Antibody substitutions at the interface with a DUF1496 domain-containing protein

The target is a DUF1496 domain-containing protein from Neisseria shayeganii.

Target sequence: MLKQYLPGLALSLLALSGPLHADSGASGREIEFLSPSRNIYCTSWQNRAAVSCLAVQHSQAASGRPASCDLDWTPTVELGSRGAAKRSGLCHGDLPYNPDAGVLAYGQTVQGRDWRCLVAENGVRCENASGRGFHLNRTSRQLF

Starting antibody Fv, with each chain numbered sequentially: VH: QVQLQQSGAELVKPGASVKLSCKASGYTFTKGFMYWVKQRPGQGLEWIGEIDPYSDITNFNEKFKSKATLTVDKSSSTAYMQLSSLTSEDSAVYYCTRRSPFDYWGQGTLVTVSA VL: DIQMTQSPASLSVSVGETVTITCRASENIYDWLAWYQQKQGKSPQLLVYAADSLKDGVPSRFSGSGSGTQYSLKINSLQSEDFGSYYCQHYYKLPWTFGGGTKLEIK

All structures here are computer models, and all effects on binding are predicted from their interfaces rather than measured.

The first candidate combines heavy K31Y and Y54S with light L94T, and it scores above the starting design. Heavy Lys31 makes a backbone hydrogen bond to target Arg125, whereas Tyr31 lays its ring against target Gln142 and Phe144. Heavy Ser54 gives up the tyrosine's packing on target Asn122 and His135 but keeps the backbone bond to Asn122. Light position 94 loses only a marginal contact with target Arg116. The new aromatic packing is a plausible source of the gain, though it is not tested alone. All three substitutions enter the template, the best design so far.

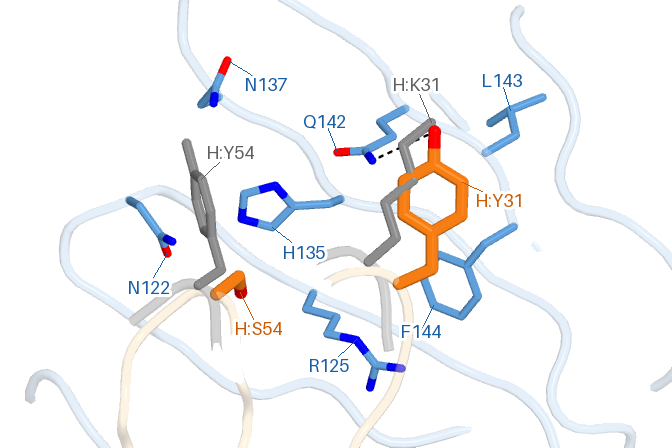
Heavy K31Y and Y54S near target Asn122, Gln142 and Phe144, with old side chains in gray, new ones in orange and target residues in blue. Only one of the repeated predictions is pictured each time, with dashes for its possible hydrogen bonds; the discussion ignores those that don't recur across predictions.

With light Y30N and S53T, predicted binding is reduced. In the template, light Tyr30 rests against target Arg113, and light Ser53 hydrogen-bonds to target Arg82. Asparagine offers an arginine less surface than a ring does, and threonine's extra methyl may hinder the hydroxyl's approach. The candidate cannot be placed reliably on the target, so its own contacts are unknown. The template stands.

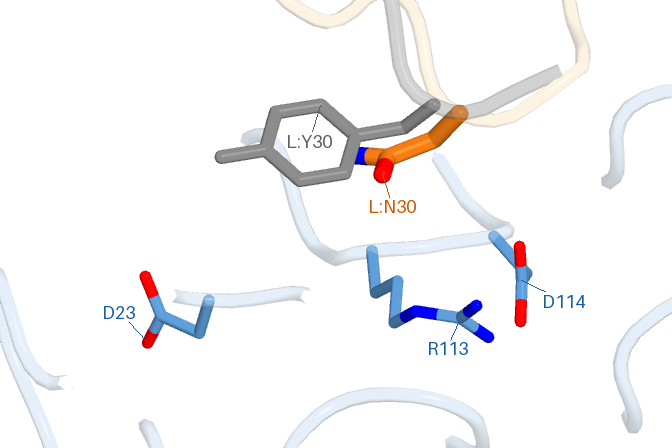
Light Y30N beside target Asp23, Arg113 and Asp114.

Heavy S55T, I57K and P101S together rank far worse than the template. Heavy Ile57 ordinarily covers target Gly107, Leu118 and Ala120, while heavy Ser55 and Pro101 only graze the target. No dependable model of the complex emerges. Placing a charged lysine on that nonpolar patch is a likely cost, although losing proline could also loosen heavy CDR3.

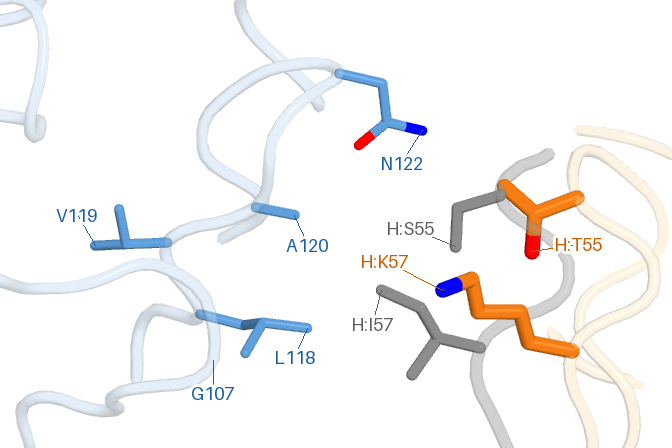
Heavy I57K and S55T near target Gly107, Leu118, Ala120 and Asn122.

The next candidate carries heavy Y31H and F33D, and it scores far below the template. Histidine shrinks the ring that meets target Gln142 and Phe144, and aspartate replaces a phenylalanine lying on target Leu118 and Arg125. A carboxylate might seem a natural partner for arginine, but it offers nothing to leucine and is costly to bury. This remains an inference, because the binding mode is unresolved.

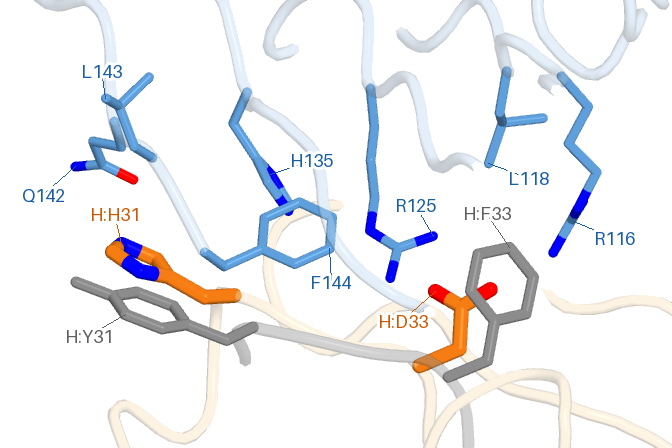
Heavy Y31H and F33D among target Leu118, Arg125, Gln142 and Phe144.

Combining heavy S100V with light Y30G and A51T is predicted to diminish binding greatly. Heavy Ser100 lies at the edge of target Glu127, Ser130 and Gly131, a polar setting that may suit a hydroxyl better than valine. Light Gly30 has no side chain to offer target Arg113, and light Ala51 has no lasting contact to lose. With the new geometry uncertain, the loss cannot be assigned to one site.

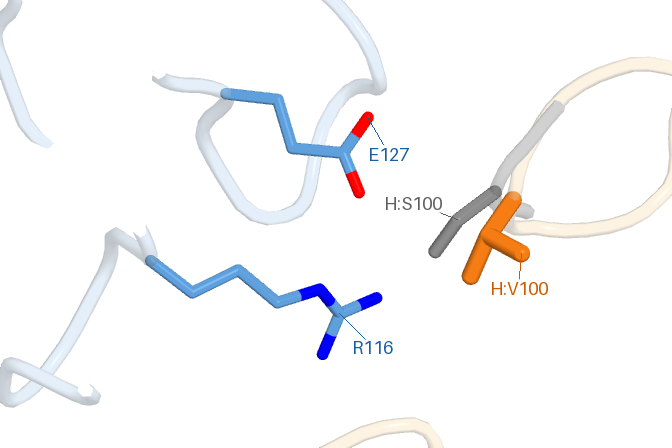
Heavy S100V near target Arg116 and Glu127, with the variant superimposed on the template's pose.

For light Y30K with Y92L, predicted affinity decreases sharply. In the template, light Tyr92 hydrogen-bonds to target Asp23 and leans on target Gln111. Leucine cannot make that bond, and lysine at light position 30 would bring a positive charge toward target Arg113. Either could matter, but the modelling settles on no clear arrangement.

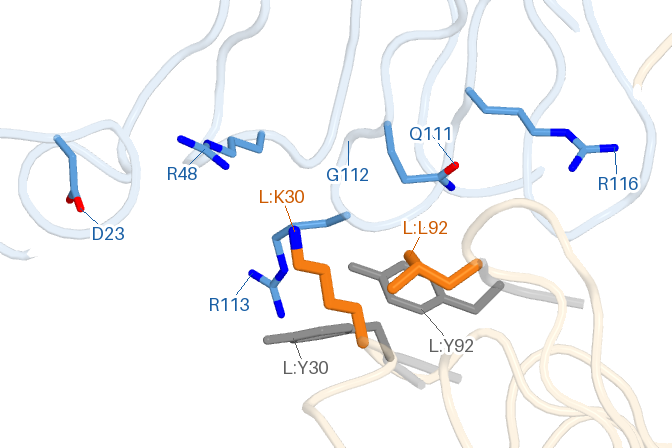
Light Y92L and Y30K near target Asp23, Gln111 and Arg113.

A candidate with heavy F33L and light W32V and W96D ranks far worse. Light Trp32 is the template's most widely connected residue, bonding to the backbone of target Arg113 and lying against Asp114, Trp115, Asn128 and Ala129. Valine has neither its breadth nor its hydrogen-bond donor. The rings of light Trp96, on target Arg116, and heavy Phe33, on target Leu118 and Arg125, disappear too. No trustworthy pose is found, and the result says little about heavy Leu33 itself.

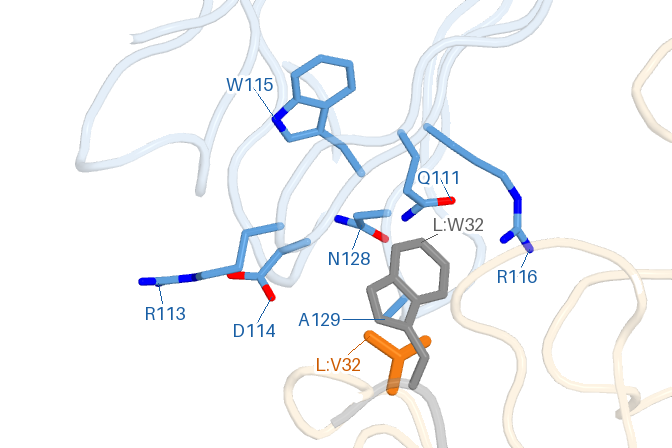
Light W32V among target Arg113, Asp114, Trp115, Asn128 and Ala129, with the variant superimposed on the template's pose.

With heavy G32L and F33I, predicted affinity increases greatly. Heavy Gly32 only brushes target Arg125, whereas Leu32 reaches target Phe144. Heavy Ile33 keeps the packing on Arg125 but leaves Leu118. Elsewhere, heavy Arg99 gains a hydrogen bond to the backbone of target Gly131, despite coming close to the like-charged Arg132. Heavy Asp52 ceases to pack on target Leu118, as does light Tyr30 on target Arg113. Added hydrophobic contact with Phe144 and a small resettling of the interface probably outweigh these losses. The pair joins the template.

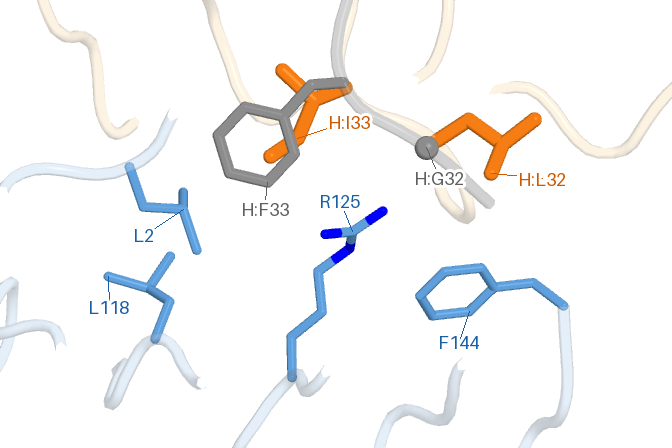
Heavy F33I and G32L beside target Leu118, Arg125 and Phe144.

Heavy L32F paired with light Y92N scores far below this template. Phenylalanine may be too bulky for the space that heavy Leu32 fills beside target Phe144. Light Tyr92 now packs on target Gln111 and bonds through its backbone to target Arg116; asparagine could retain the bond but would lack the ring. The model is too uncertain to show which change matters.

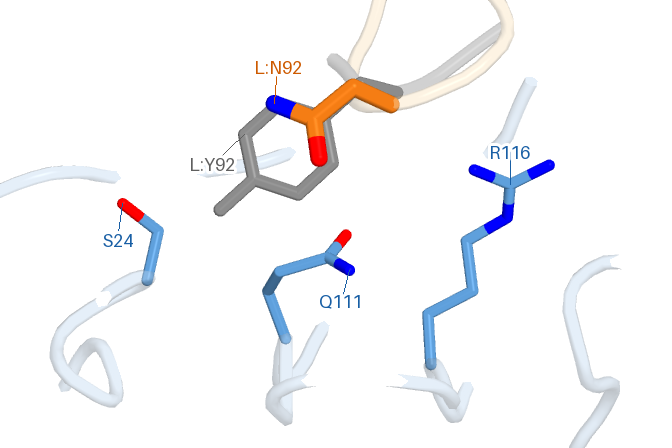
Light Y92N near target Gln111 and Arg116, with the variant superimposed on the template's pose.

When heavy L32I and I33Y accompany light Y91I, predicted binding is much reduced. Light Tyr91 packs on target Ala129 and hydrogen-bonds to its backbone, besides making its own backbone bond to target Arg116. Isoleucine removes the ring and hydroxyl. The heavy substitutions alter branching beside target Phe144 and add bulk beside Arg125, which may spoil a close fit, though no credible complex is available to confirm it.

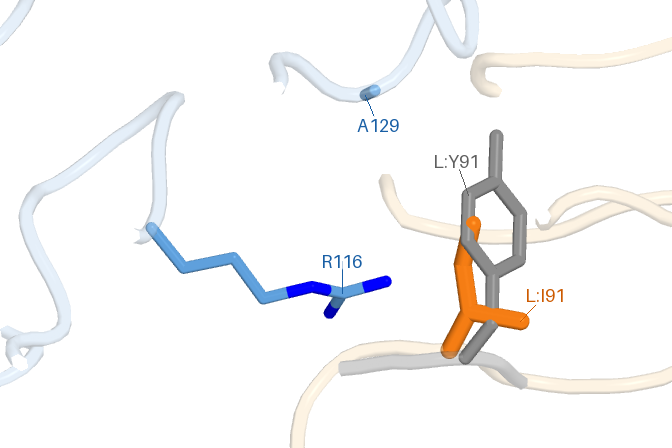
Light Y91I beside target Arg116 and Ala129, with the variant superimposed on the template's pose.

The candidate bearing heavy N59D and light Y30F and Y49E ranks far worse. The antibody shifts on the target, and none of the new residues holds a contact. Light Tyr30 loses its packing on target Gly25, light Tyr49 its packing on target Ser130, and heavy Arg99 its bond to target Gly131. Heavy position 59 makes no lasting contact in either model. Although it belongs to the framework, light Tyr49 may help to seat the antibody.

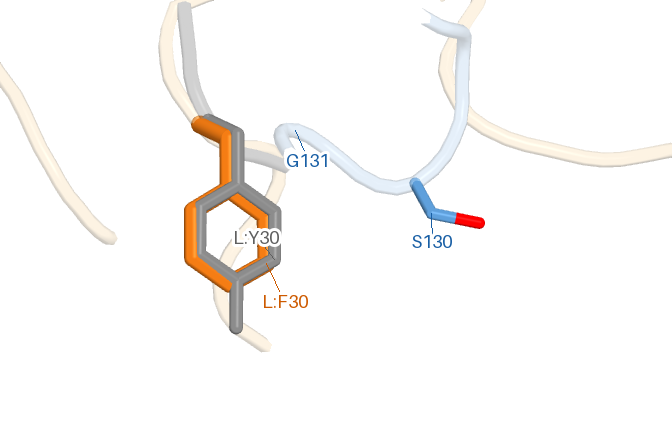
Light Y30F, with target Ser130 and Gly131 drawn and the template superimposed on the new pose.

Light W32G and W96S are predicted to diminish binding severely. The antibody adopts a different pose, in which light Gly32 merely skims target Arg48 and light Ser96 has no stable partner. Both tryptophans contact target Arg116 in the template, and Trp32 also spans Arg113 to Trp115, Asn128 and Ala129. Removing both rings probably leaves too little to anchor the light chain there.

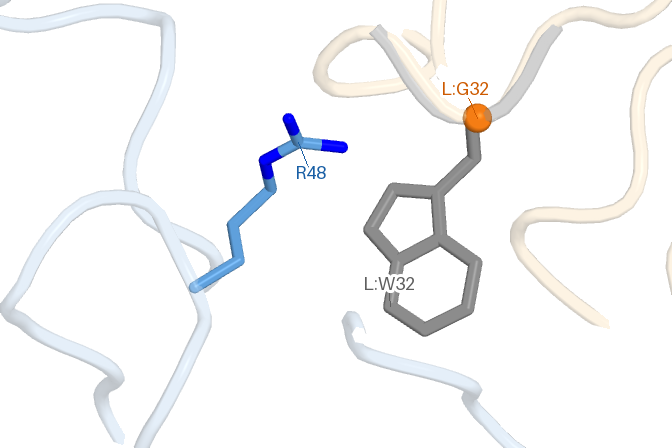
Light W32G near target Arg48, with the template superimposed on the new pose.

With heavy P101I and light W96Y, predicted binding is improved. Heavy Pro101 only skirts target Ala129 to Gly131, whereas Ile101 packs against Ser130. Light Tyr96 exchanges the tryptophan's packing on target Arg116 for a hydrogen bond, and heavy Ser100 switches its hydrogen bond from Arg116 to target Glu127. Unlike the aspartate and serine tried at light position 96, tyrosine combines a ring with a far-reaching polar group, which may explain its fit. The two effects cannot be separated, and both substitutions pass into the template.

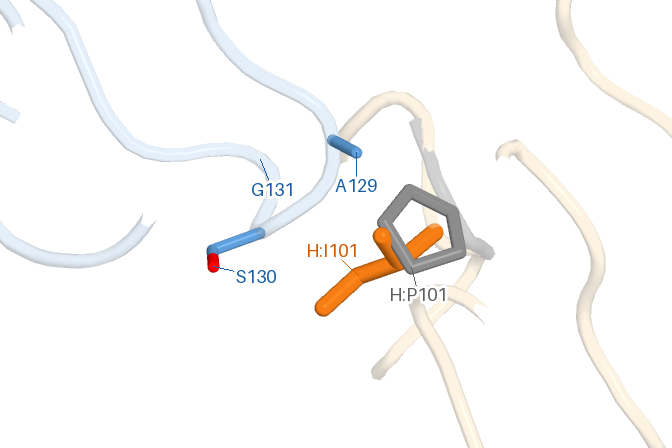
Heavy P101I beside target Ala129, Ser130 and Gly131.

Heavy Y35H and R99Y with light W32M score far below the template. Heavy Tyr35 has only a faint contact with target Glu127, but heavy Arg99 both packs on and bonds to target Gly131. Tyrosine would remove the charge opposing target Arg132, yet any benefit is hidden in a candidate that also trades light Trp32 for flexible methionine. That trade may dominate, although the pose remains undetermined.

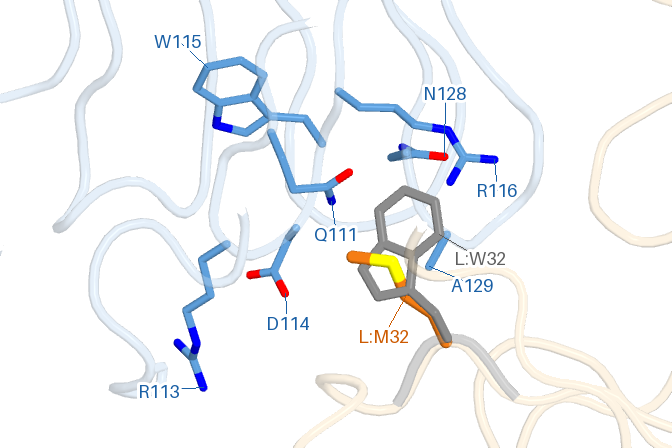
Light W32M among target Arg113, Trp115, Arg116 and Ala129, with the variant superimposed on the template's pose.

Predicted affinity decreases steeply with light W32N and Y49D, and the complex is not modelled with any certainty. Asparagine can donate a hydrogen bond but cannot cover the surface from target Arg113 to Ala129 as tryptophan does. Aspartate removes the ring on target Ser130. All the replacements at these positions suggest a need for aromatic surface, though each comes with other changes.

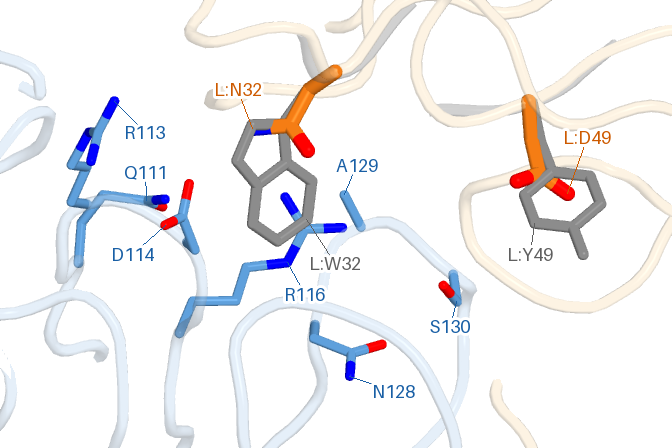
Light W32N and Y49D near target Arg113, Ala129 and Ser130, with the variant superimposed on the template's pose.

Heavy D52Y with light D31S ranks worse than the template. Heavy Tyr52 packs on target Leu118 and Arg125, which the aspartate only approaches, but light Ser31 loses the salt bridge from Asp31 to target Arg82. The added packing apparently fails to repay the removal of two negative charges near target arginines, so neither substitution is kept.

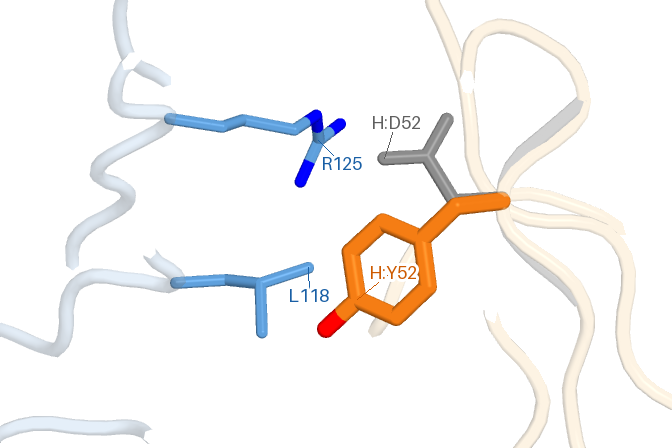
Heavy D52Y beside target Leu118 and Arg125.

The best design overall carries heavy K31Y, G32L, F33I, Y54S and P101I with light L94T and W96Y. It ranks far better than the start, and its interface is predicted with confidence.

Final sequence: VH: QVQLQQSGAELVKPGASVKLSCKASGYTFTYLIMYWVKQRPGQGLEWIGEIDPSSDITNFNEKFKSKATLTVDKSSSTAYMQLSSLTSEDSAVYYCTRRSIFDYWGQGTLVTVSA VL: DIQMTQSPASLSVSVGETVTITCRASENIYDWLAWYQQKQGKSPQLLVYAADSLKDGVPSRFSGSGSGTQYSLKINSLQSEDFGSYYCQHYYKTPYTFGGGTKLEIK

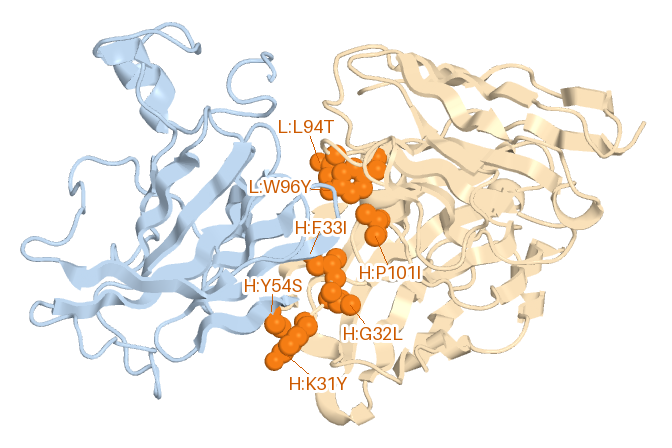
The whole final complex, with the target in pale blue, the antibody in pale orange and side chains that differ from the start as orange spheres.

For this target, the predictions favor closely fitted hydrophobic side chains on the heavy chain: Tyr31 and Leu32 on target Phe144, Ile33 on Arg125, Ile57 on Leu118 and Ala120, and Ile101 on Ser130. Heavy Ser54, Arg99 and Ser100 add hydrogen bonds to target Asn122, Gly131 and Glu127, respectively. On the light chain, they favor Trp32 across target Arg113 to Arg116, Asn128 and Ala129, supported by tyrosines at positions 49, 91, 92 and 96. Light Asp31, Asp52 and Ser53 supply the acidic and polar partners for target Arg82.

Candidates fare worse in the predictions when they replace those light-chain rings or light Tyr30, put charge at heavy positions 33 or 57, depart from the heavy Leu32 and Ile33 pair, or give up the light Asp31 salt bridge. Because every candidate carries several substitutions, these preferences are firmer for the combinations than for any single residue.